Fitting an antibody to a charged helical surface on a carboxymuconolactone decarboxylase family protein

A surface crowded with charges poses a chemical problem: a binder that covers it displaces water and must offer polar partners in return. This site, on a carboxymuconolactone decarboxylase family protein from Solirubrobacter, mixes acidic and basic side chains with a few nonpolar ones across helices and a short loop.

Target sequence: MNEQLFERGIEIREKMWGPAGARDKVEAATPFSRPLEDLVTVYCFGETWGREQELSHDIRSMLTIGMLIALGRSHEIRVHVQGALANGVTIEQIREVLLHSAIYCGIPAAVDAFRNAEAVLTELGEL

Starting antibody Fv: VH: EVQLQQSGTVLARPGTSVKMSCKASGYTFTDYFMHWVKQRPGQGLEWIGSIFPANGQTNYKQKFKGKAKLTAVTSASTAYMEVNSLTNEDSAVYYCTRFSSSAKKSYWGQGTLVTVSA VL: DIQMTQTTSSLSASLGDRVTIGCRASQDVSFILNWYQQKPDGAVRLLIYYASKLASGVPSRFSGSGSGTHFSLTISNLEQEDIGTYFCHQRYTLPHTFGSGTKLEIK

Predicted complex (target, then binder):
Amino acid sequence: MNEQLFERGIEIREKMWGPAGARDKVEAATPFSRPLEDLVTVYCFGETWGREQELSHDIRSMLTIGMLIALGRSHEIRVHVQGALANGVTIEQIREVLLHSAIYCGIPAAVDAFRNAEAVLTELGEL
Amino acid sequence: EVQLQQSGTVLARPGTSVKMSCKASGYTFTDYFMHWVKQRPGQGLEWIGSIFPANGQTNYKQKFKGKAKLTAVTSASTAYMEVNSLTNEDSAVYYCTRFSSSAKKSYWGQGTLVTVSA
Amino acid sequence: DIQMTQTTSSLSASLGDRVTIGCRASQDVSFILNWYQQKPDGAVRLLIYYASKLASGVPSRFSGSGSGTHFSLTISNLEQEDIGTYFCHQRYTLPHTFGSGTKLEIK
Repeated sequence: MNEQLFERGIEIREKMWGPAGARDKVEAATPFSRPLEDLVTVYCFGETWGREQELSHDIRSMLTIGMLIALGRSHEIRVHVQGALANGVTIEQIREVLLHSAIYCGIPAAVDAFRNAEAVLTELGEL
Repeated sequence: EVQLQQSGTVLARPGTSVKMSCKASGYTFTDYFMHWVKQRPGQGLEWIGSIFPANGQTNYKQKFKGKAKLTAVTSASTAYMEVNSLTNEDSAVYYCTRFSSSAKKSYWGQGTLVTVSA
Repeated sequence: DIQMTQTTSSLSASLGDRVTIGCRASQDVSFILNWYQQKPDGAVRLLIYYASKLASGVPSRFSGSGSGTHFSLTISNLEQEDIGTYFCHQRYTLPHTFGSGTKLEIK
């Protein structure tokens, strides 16, 4: 496992979700789950999200939310709405991503996305 | 300054239970797993399990499942461990510890000595 | 469970010596291996994290090396305060496991 990319991935995860969503979570991995945690930390965050000079994290967050809406991943939508706030995405920008998804993902997907986004934003005290 | 203050020495009889505490200060208690470690006299360190105080998620080493119970009270920033059905093999020092999210430092309680005797 | 083996249970060395303590994992733990010192009074402190990185406030005479399954801790220029027991510890997977310890004494 590449140590430099691992640490970069941990830094990005900690920025987005705090310590509990970063190193502590990775080190609580079971033998079954550890390979996925390594892939997510090193490849997803260290390598791909680490290319912020090419596409900044706020834009990556909005893109990621749009893809998760299209896939119908309700839990991951909630996770990435929280991460988007940490990356400087505004509530207004999040709403625009969700509205845009109604056109390209369909009304039922957008309704689910609004429900999940409103729930997590309310839990965080942002609404 | 991060501190983990553990409860005092316990003298217990076989077959009883003991509940020990670990009070945390100097950091956001709900942001980190709390780990528990056992050390029998003259022996090495053994990981018991961990708890995430924000949601109560626990992990246990298999031999301690049903033997140890980890809980946390977030309003008091305190983690607890209860060890049931005590035997002489439970006589040990028990540590609570927080593994740093930065990995550069670990914080250990001073240990709770439990002595089980007839 | 990943077993951590420290084949040397005790060492005796002189002030100023260089000592090396070994640790072997039964399975690959990448670089996710720590070294701890336990003082005679029972106090535990982190010396090395992630196989080779120096923990906060630890003197540079401590160093670590290795990856995968073979690891070592080196203490250069041994000092009186280095008396204690040294444990390796893997945090790669649950359950986290410690080596059995290597007790260091100054003769």

All structures and binding changes here are computed predictions, unconfirmed by measurement. Antibody residues carry H: or L: for the heavy or light chain and are numbered sequentially along each; unprefixed residues belong to the target. Each mutant is built from and compared with the parent, the best design so far.

Initially the heavy chain covers Pro19, Ala20, Arg23 and Asp24. The light chain spans the target's N-terminus and the stretch from Glu27 to Asp38.

The mutant L:T93I with L:H96S is predicted to weaken binding greatly. In the parent's CDR-L3, L:Thr93 rests against Thr30, Pro31 and Arg34, while L:His96 hydrogen-bonds to the Glu27 backbone. Serine may be too short to keep that bond, but the mutant has no reliable structure to check.

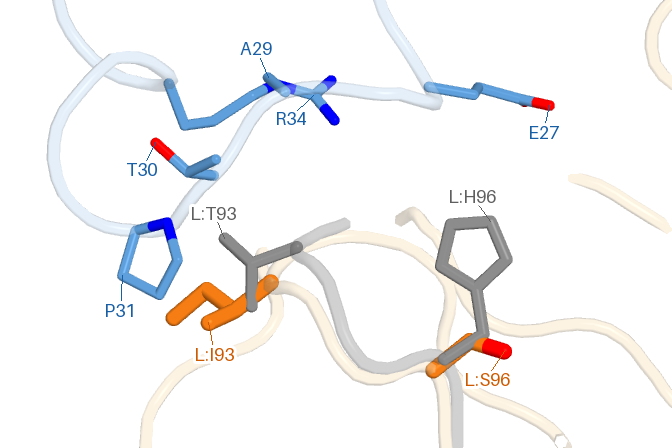
L:T93I and L:H96S overlaid on the parent's pose near Glu27, Pro31 and Arg34, with old side chains gray, new ones orange and target residues blue. In every panel, a dashed line is a polar contact in that particular model; a bond that most other predictions lack is treated as absent in the text.

Combining L:Y92K and L:T93Q gives a mutant far less likely to bind, by the model. L:Tyr92 lies against Arg34, bonds to it through the backbone and hydrogen-bonds to Asp38. Lysine would replace the ring with a positive charge beside an arginine, a plausible cost, though the pose is uncertain and glutamine may contribute.

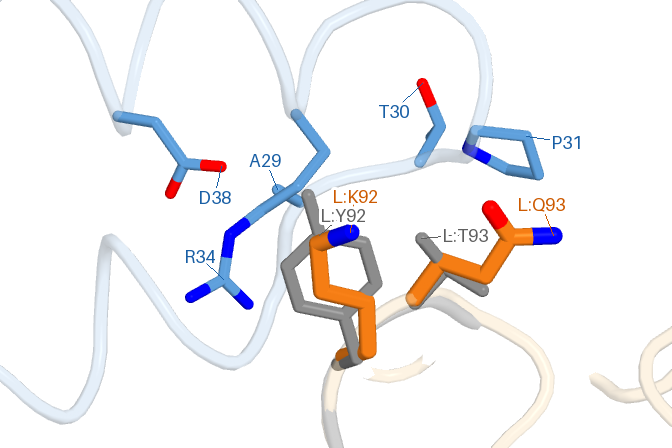
L:Y92K and L:T93Q overlaid on the parent's pose near Pro31, Arg34 and Asp38.

Together, L:I32F and L:T93V leave predicted binding essentially unchanged. Valine, similar in shape to threonine, keeps the contacts with Thr30, Pro31 and Arg34. In CDR-L1, L:Phe32 packs against Met1, Phe6 and Arg34 where isoleucine only grazed the target, but L:Arg91 loses its packing on Glu27. Gain and loss may cancel, and the parent stays.

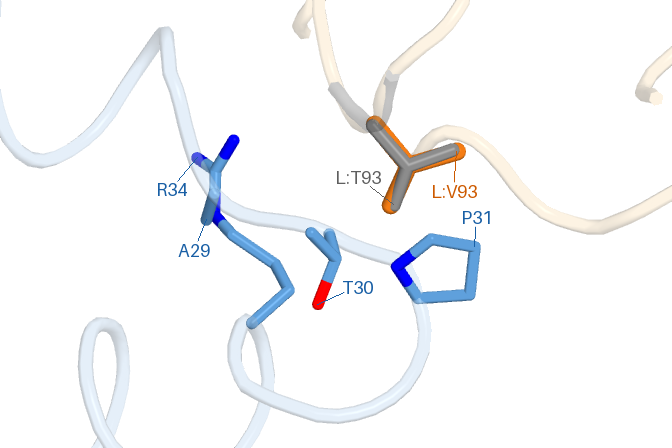
L:T93V beside Thr30, Pro31 and Arg34.

H:S102Y, in CDR-H3, is predicted to weaken binding sharply. The serine only brushes Arg23, so there is little contact to lose. The large ring may simply not fit, although no dependable pose emerges to show a clash.

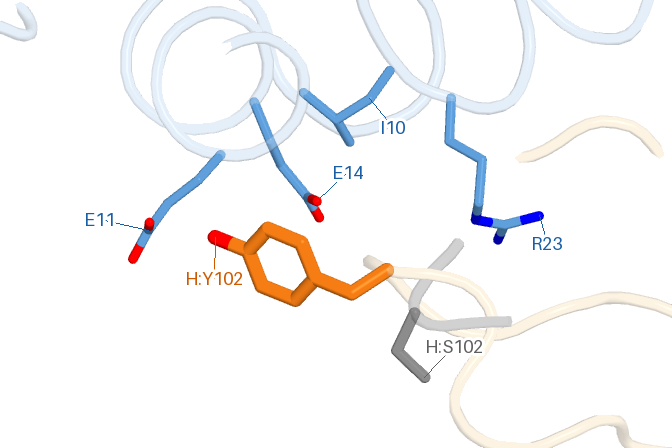
H:S102Y near Ile10, Glu14 and Arg23.

With L:T93I and L:L94A, the antibody is less likely to bind, by the model. Isoleucine retains Pro31 and Arg34 but loses Thr30. L:Leu94 had packed against Ala28 and formed a backbone-to-backbone hydrogen bond with Ala29, whereas alanine merely skims the loop. The leucine side chain may therefore help seat its own backbone.

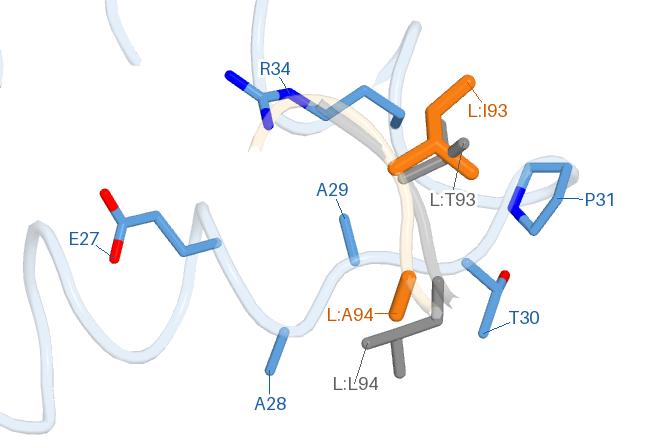
L:T93I and L:L94A beside Ala28, Ala29 and Pro31.

A large predicted weakening follows from L:T93V with L:H96S. The mutant cannot be placed with confidence. Because L:Val93 was tolerated alongside L:Phe32, suspicion falls on the loss of histidine and its bond to the Glu27 backbone.

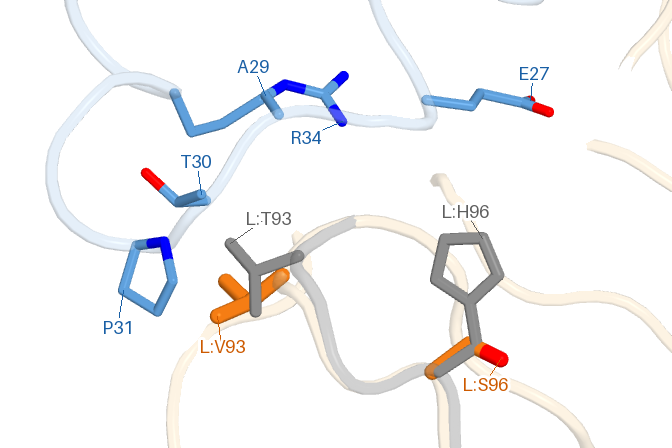
L:T93V and L:H96S overlaid on the parent's pose near Glu27, Thr30 and Pro31.

H:S102Q is predicted to weaken binding, though less than tyrosine does. Glutamine is polar like serine but longer, again suggesting limited room near Arg23. Its pose is too uncertain to confirm this.

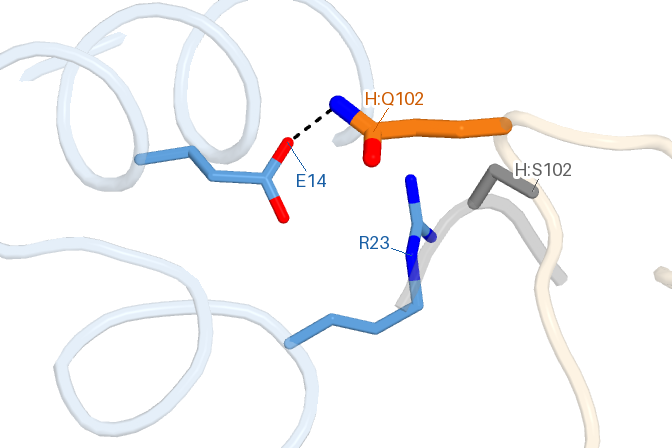
H:S102Q near Glu14 and Arg23.

The pair L:S30W and L:Y92D is much less likely to bind, by the model. Tryptophan adds bulk where L:Ser30 scarcely reaches Met1. Aspartate could attract Arg34, but it gives up the tyrosine ring and may repel Asp38. No trustworthy pose is available, and either mutation could be responsible.

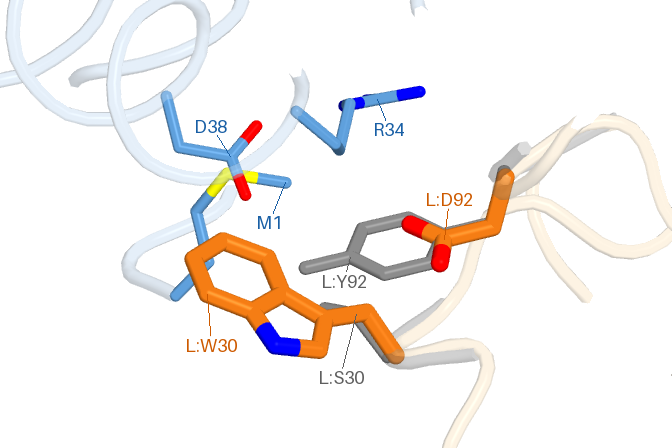
L:S30W and L:Y92D overlaid on the parent's pose near Met1, Arg34 and Asp38.

H:S102D is predicted to strengthen binding, and this mutant becomes the parent. Like serine, aspartate makes only glancing contact with Arg23, so no new bond explains the gain. A short, negative side chain may benefit from the arginine's charge without needing the space that glutamine or tyrosine would.

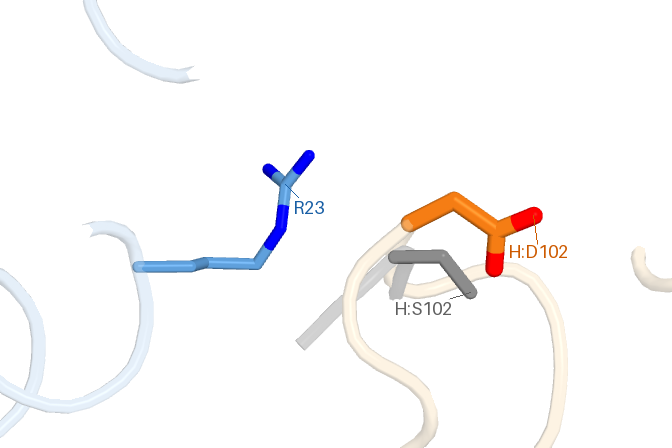
H:S102D beside Arg23.

On this new parent, L:T93V with L:H96S is predicted to weaken binding. Valine preserves threonine's contacts, while L:Ser96 loses the Glu27 bond and finds no lasting partner. L:Tyr50 gains packing on Glu7, but H:Asp31 loses both its contact with Pro19 and its backbone bond to Ala20. The histidine may thus help position the whole Fv.

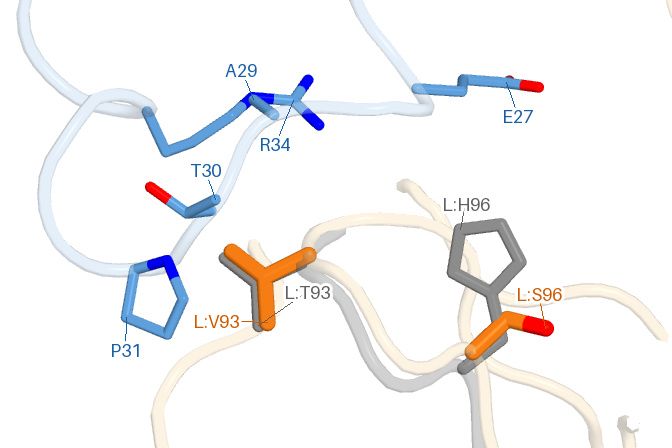
L:T93V and L:H96S beside Glu27, Pro31 and Arg34.

Introducing L:Y50Q and L:R91N makes the antibody far less likely to bind, by the model. In CDR-L2, L:Tyr50 had packed on Phe6 and hydrogen-bonded to Arg23; glutamine bonds to Arg23 and Glu7 but abandons Phe6. L:Asn91 still touches Glu27, with a neutral hydrogen bond replacing arginine's salt bridge. The pose shifts, and H:Ser101 loses its bond to Glu14 and H:Ala103 its packing on Arg23. Hydrogen bonds alone seem a poor substitute for the ring and the charge.

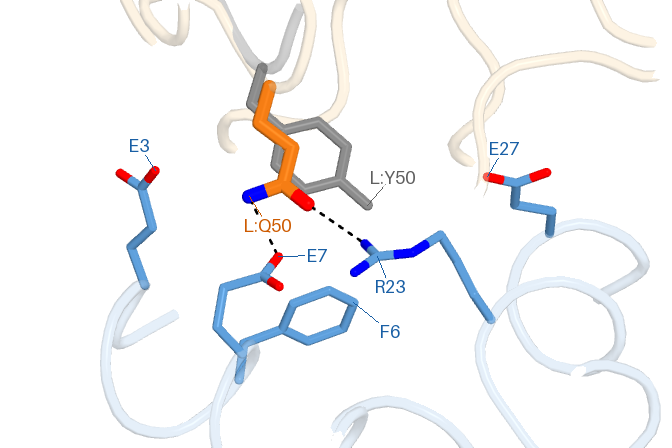
L:Y50Q among Phe6, Glu7, Arg23 and Glu27.

H:F52I with L:T93H is predicted to strengthen binding greatly, and both mutations are carried forward. In CDR-H2, H:Ile52 gives up phenylalanine's contact with Ala20, which H:Phe33 now takes over. L:His93 keeps Thr30 and Pro31 but no longer packs on Arg34. The heavy chain may settle better around Ala20, yet these contacts hardly explain so large a gain, and neither mutation is tested alone.

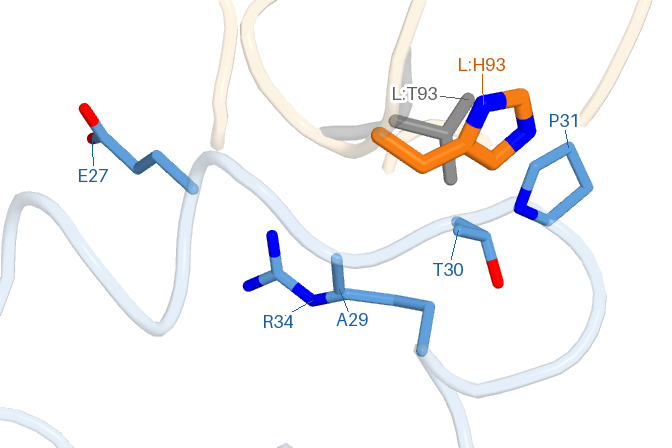
L:T93H beside Thr30, Pro31 and Arg34.

The CDR-H1 mutations H:D31W and H:F33N bring a large predicted weakening of binding. Tryptophan keeps the backbone bond to Ala20 but loses Pro19. Asparagine holds on to Asp24 but sheds the ring's packing on Ala20 and Ala28. Although L:Arg91 gains a backbone bond to Arg34, this apparently cannot repay the lost nonpolar contact.

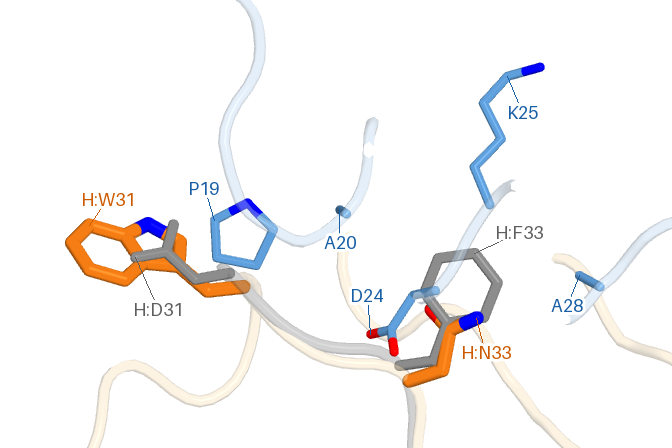
H:D31W and H:F33N near Pro19, Ala20, Asp24 and Ala28.

H:F99N with L:H93V is more likely to bind, by the model, and becomes the parent. Valine restores packing on Arg34 while keeping Thr30 and Pro31, and L:Ile32 now meets Phe6. Neither H:Phe99 nor H:Asn99 steadily touches the target, so any effect there is presumably indirect, perhaps through the shape of CDR-H3. The credit cannot be divided between the two mutations.

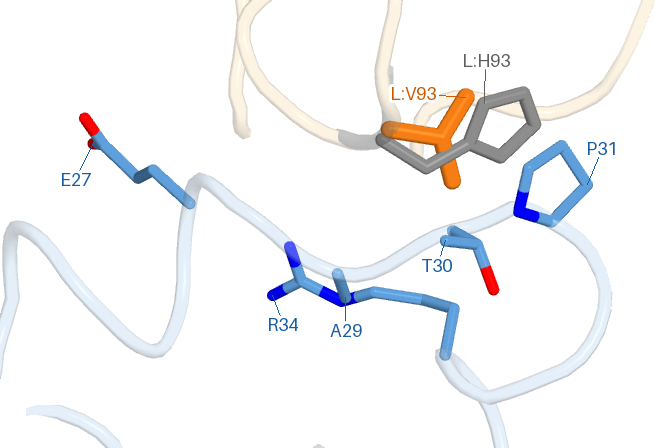
L:H93V beside Thr30, Pro31 and Arg34.

Pairing H:F33V with L:Y50R is predicted to weaken binding. H:Val33 retains Asp24 but loses the ring's contacts with Ala20 and Lys25. L:Arg50 forms salt bridges with Glu3 and Glu7, yet surrenders tyrosine's packing on Phe6 and its hydrogen bonds to Arg23 and Glu27, and puts a positive charge near Arg23. L:Lys53 also loses its bridge to Glu3, and L:Ile32 leaves Phe6. The new ion pairs seem to cost more than they return.

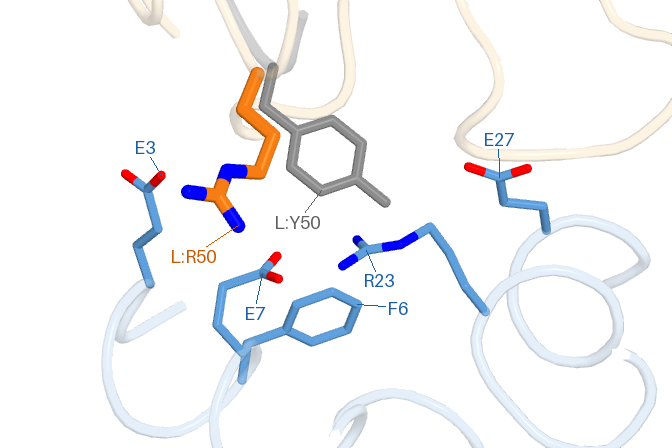
L:Y50R among Glu3, Phe6, Glu7 and Arg23.

The best design overall carries H:F52I, H:F99N, H:S102D and L:T93V. It has a confidently modelled interface and is predicted to bind far more strongly than the starting antibody.

Final sequence: VH: EVQLQQSGTVLARPGTSVKMSCKASGYTFTDYFMHWVKQRPGQGLEWIGSIIPANGQTNYKQKFKGKAKLTAVTSASTAYMEVNSLTNEDSAVYYCTRNSSDAKKSYWGQGTLVTVSA VL: DIQMTQTTSSLSASLGDRVTIGCRASQDVSFILNWYQQKPDGAVRLLIYYASKLASGVPSRFSGSGSGTHFSLTISNLEQEDIGTYFCHQRYVLPHTFGSGTKLEIK

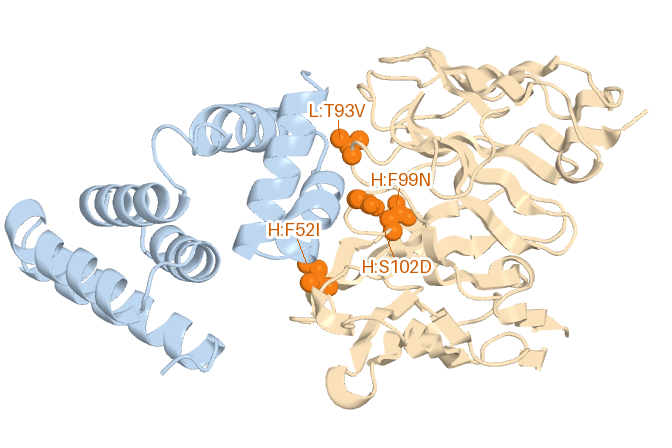
The final complex, with the target pale blue, the antibody pale orange and side chains that differ from the start as orange spheres.

For this target, the predictions favor keeping aromatic rings that combine packing with hydrogen bonding: H:Phe33 over Ala20 and Asp24, L:Tyr50 between Phe6 and Arg23, and L:Tyr92 along Arg34 and Asp38. They favor meeting Glu27 with positive L:Arg91 at its side chain and L:His96 at its backbone, and retaining H:Asp31 by Pro19 and Ala20 and L:Leu94 by Ala28 and Ala29. These preferences rest on paired mutations, so individual contributions remain inferences.

The clearest single preference is for a short acidic residue at H:102, near Arg23. L:93 accepts threonine, histidine or valine against Thr30 and Pro31, and the smaller H:Ile52 and polar H:Asn99 each accompany predicted gains. The predictions disfavor long or bulky side chains at H:102, shortening L:96 or L:94, and trading the interface rings for polar or charged groups, even when these make new bonds.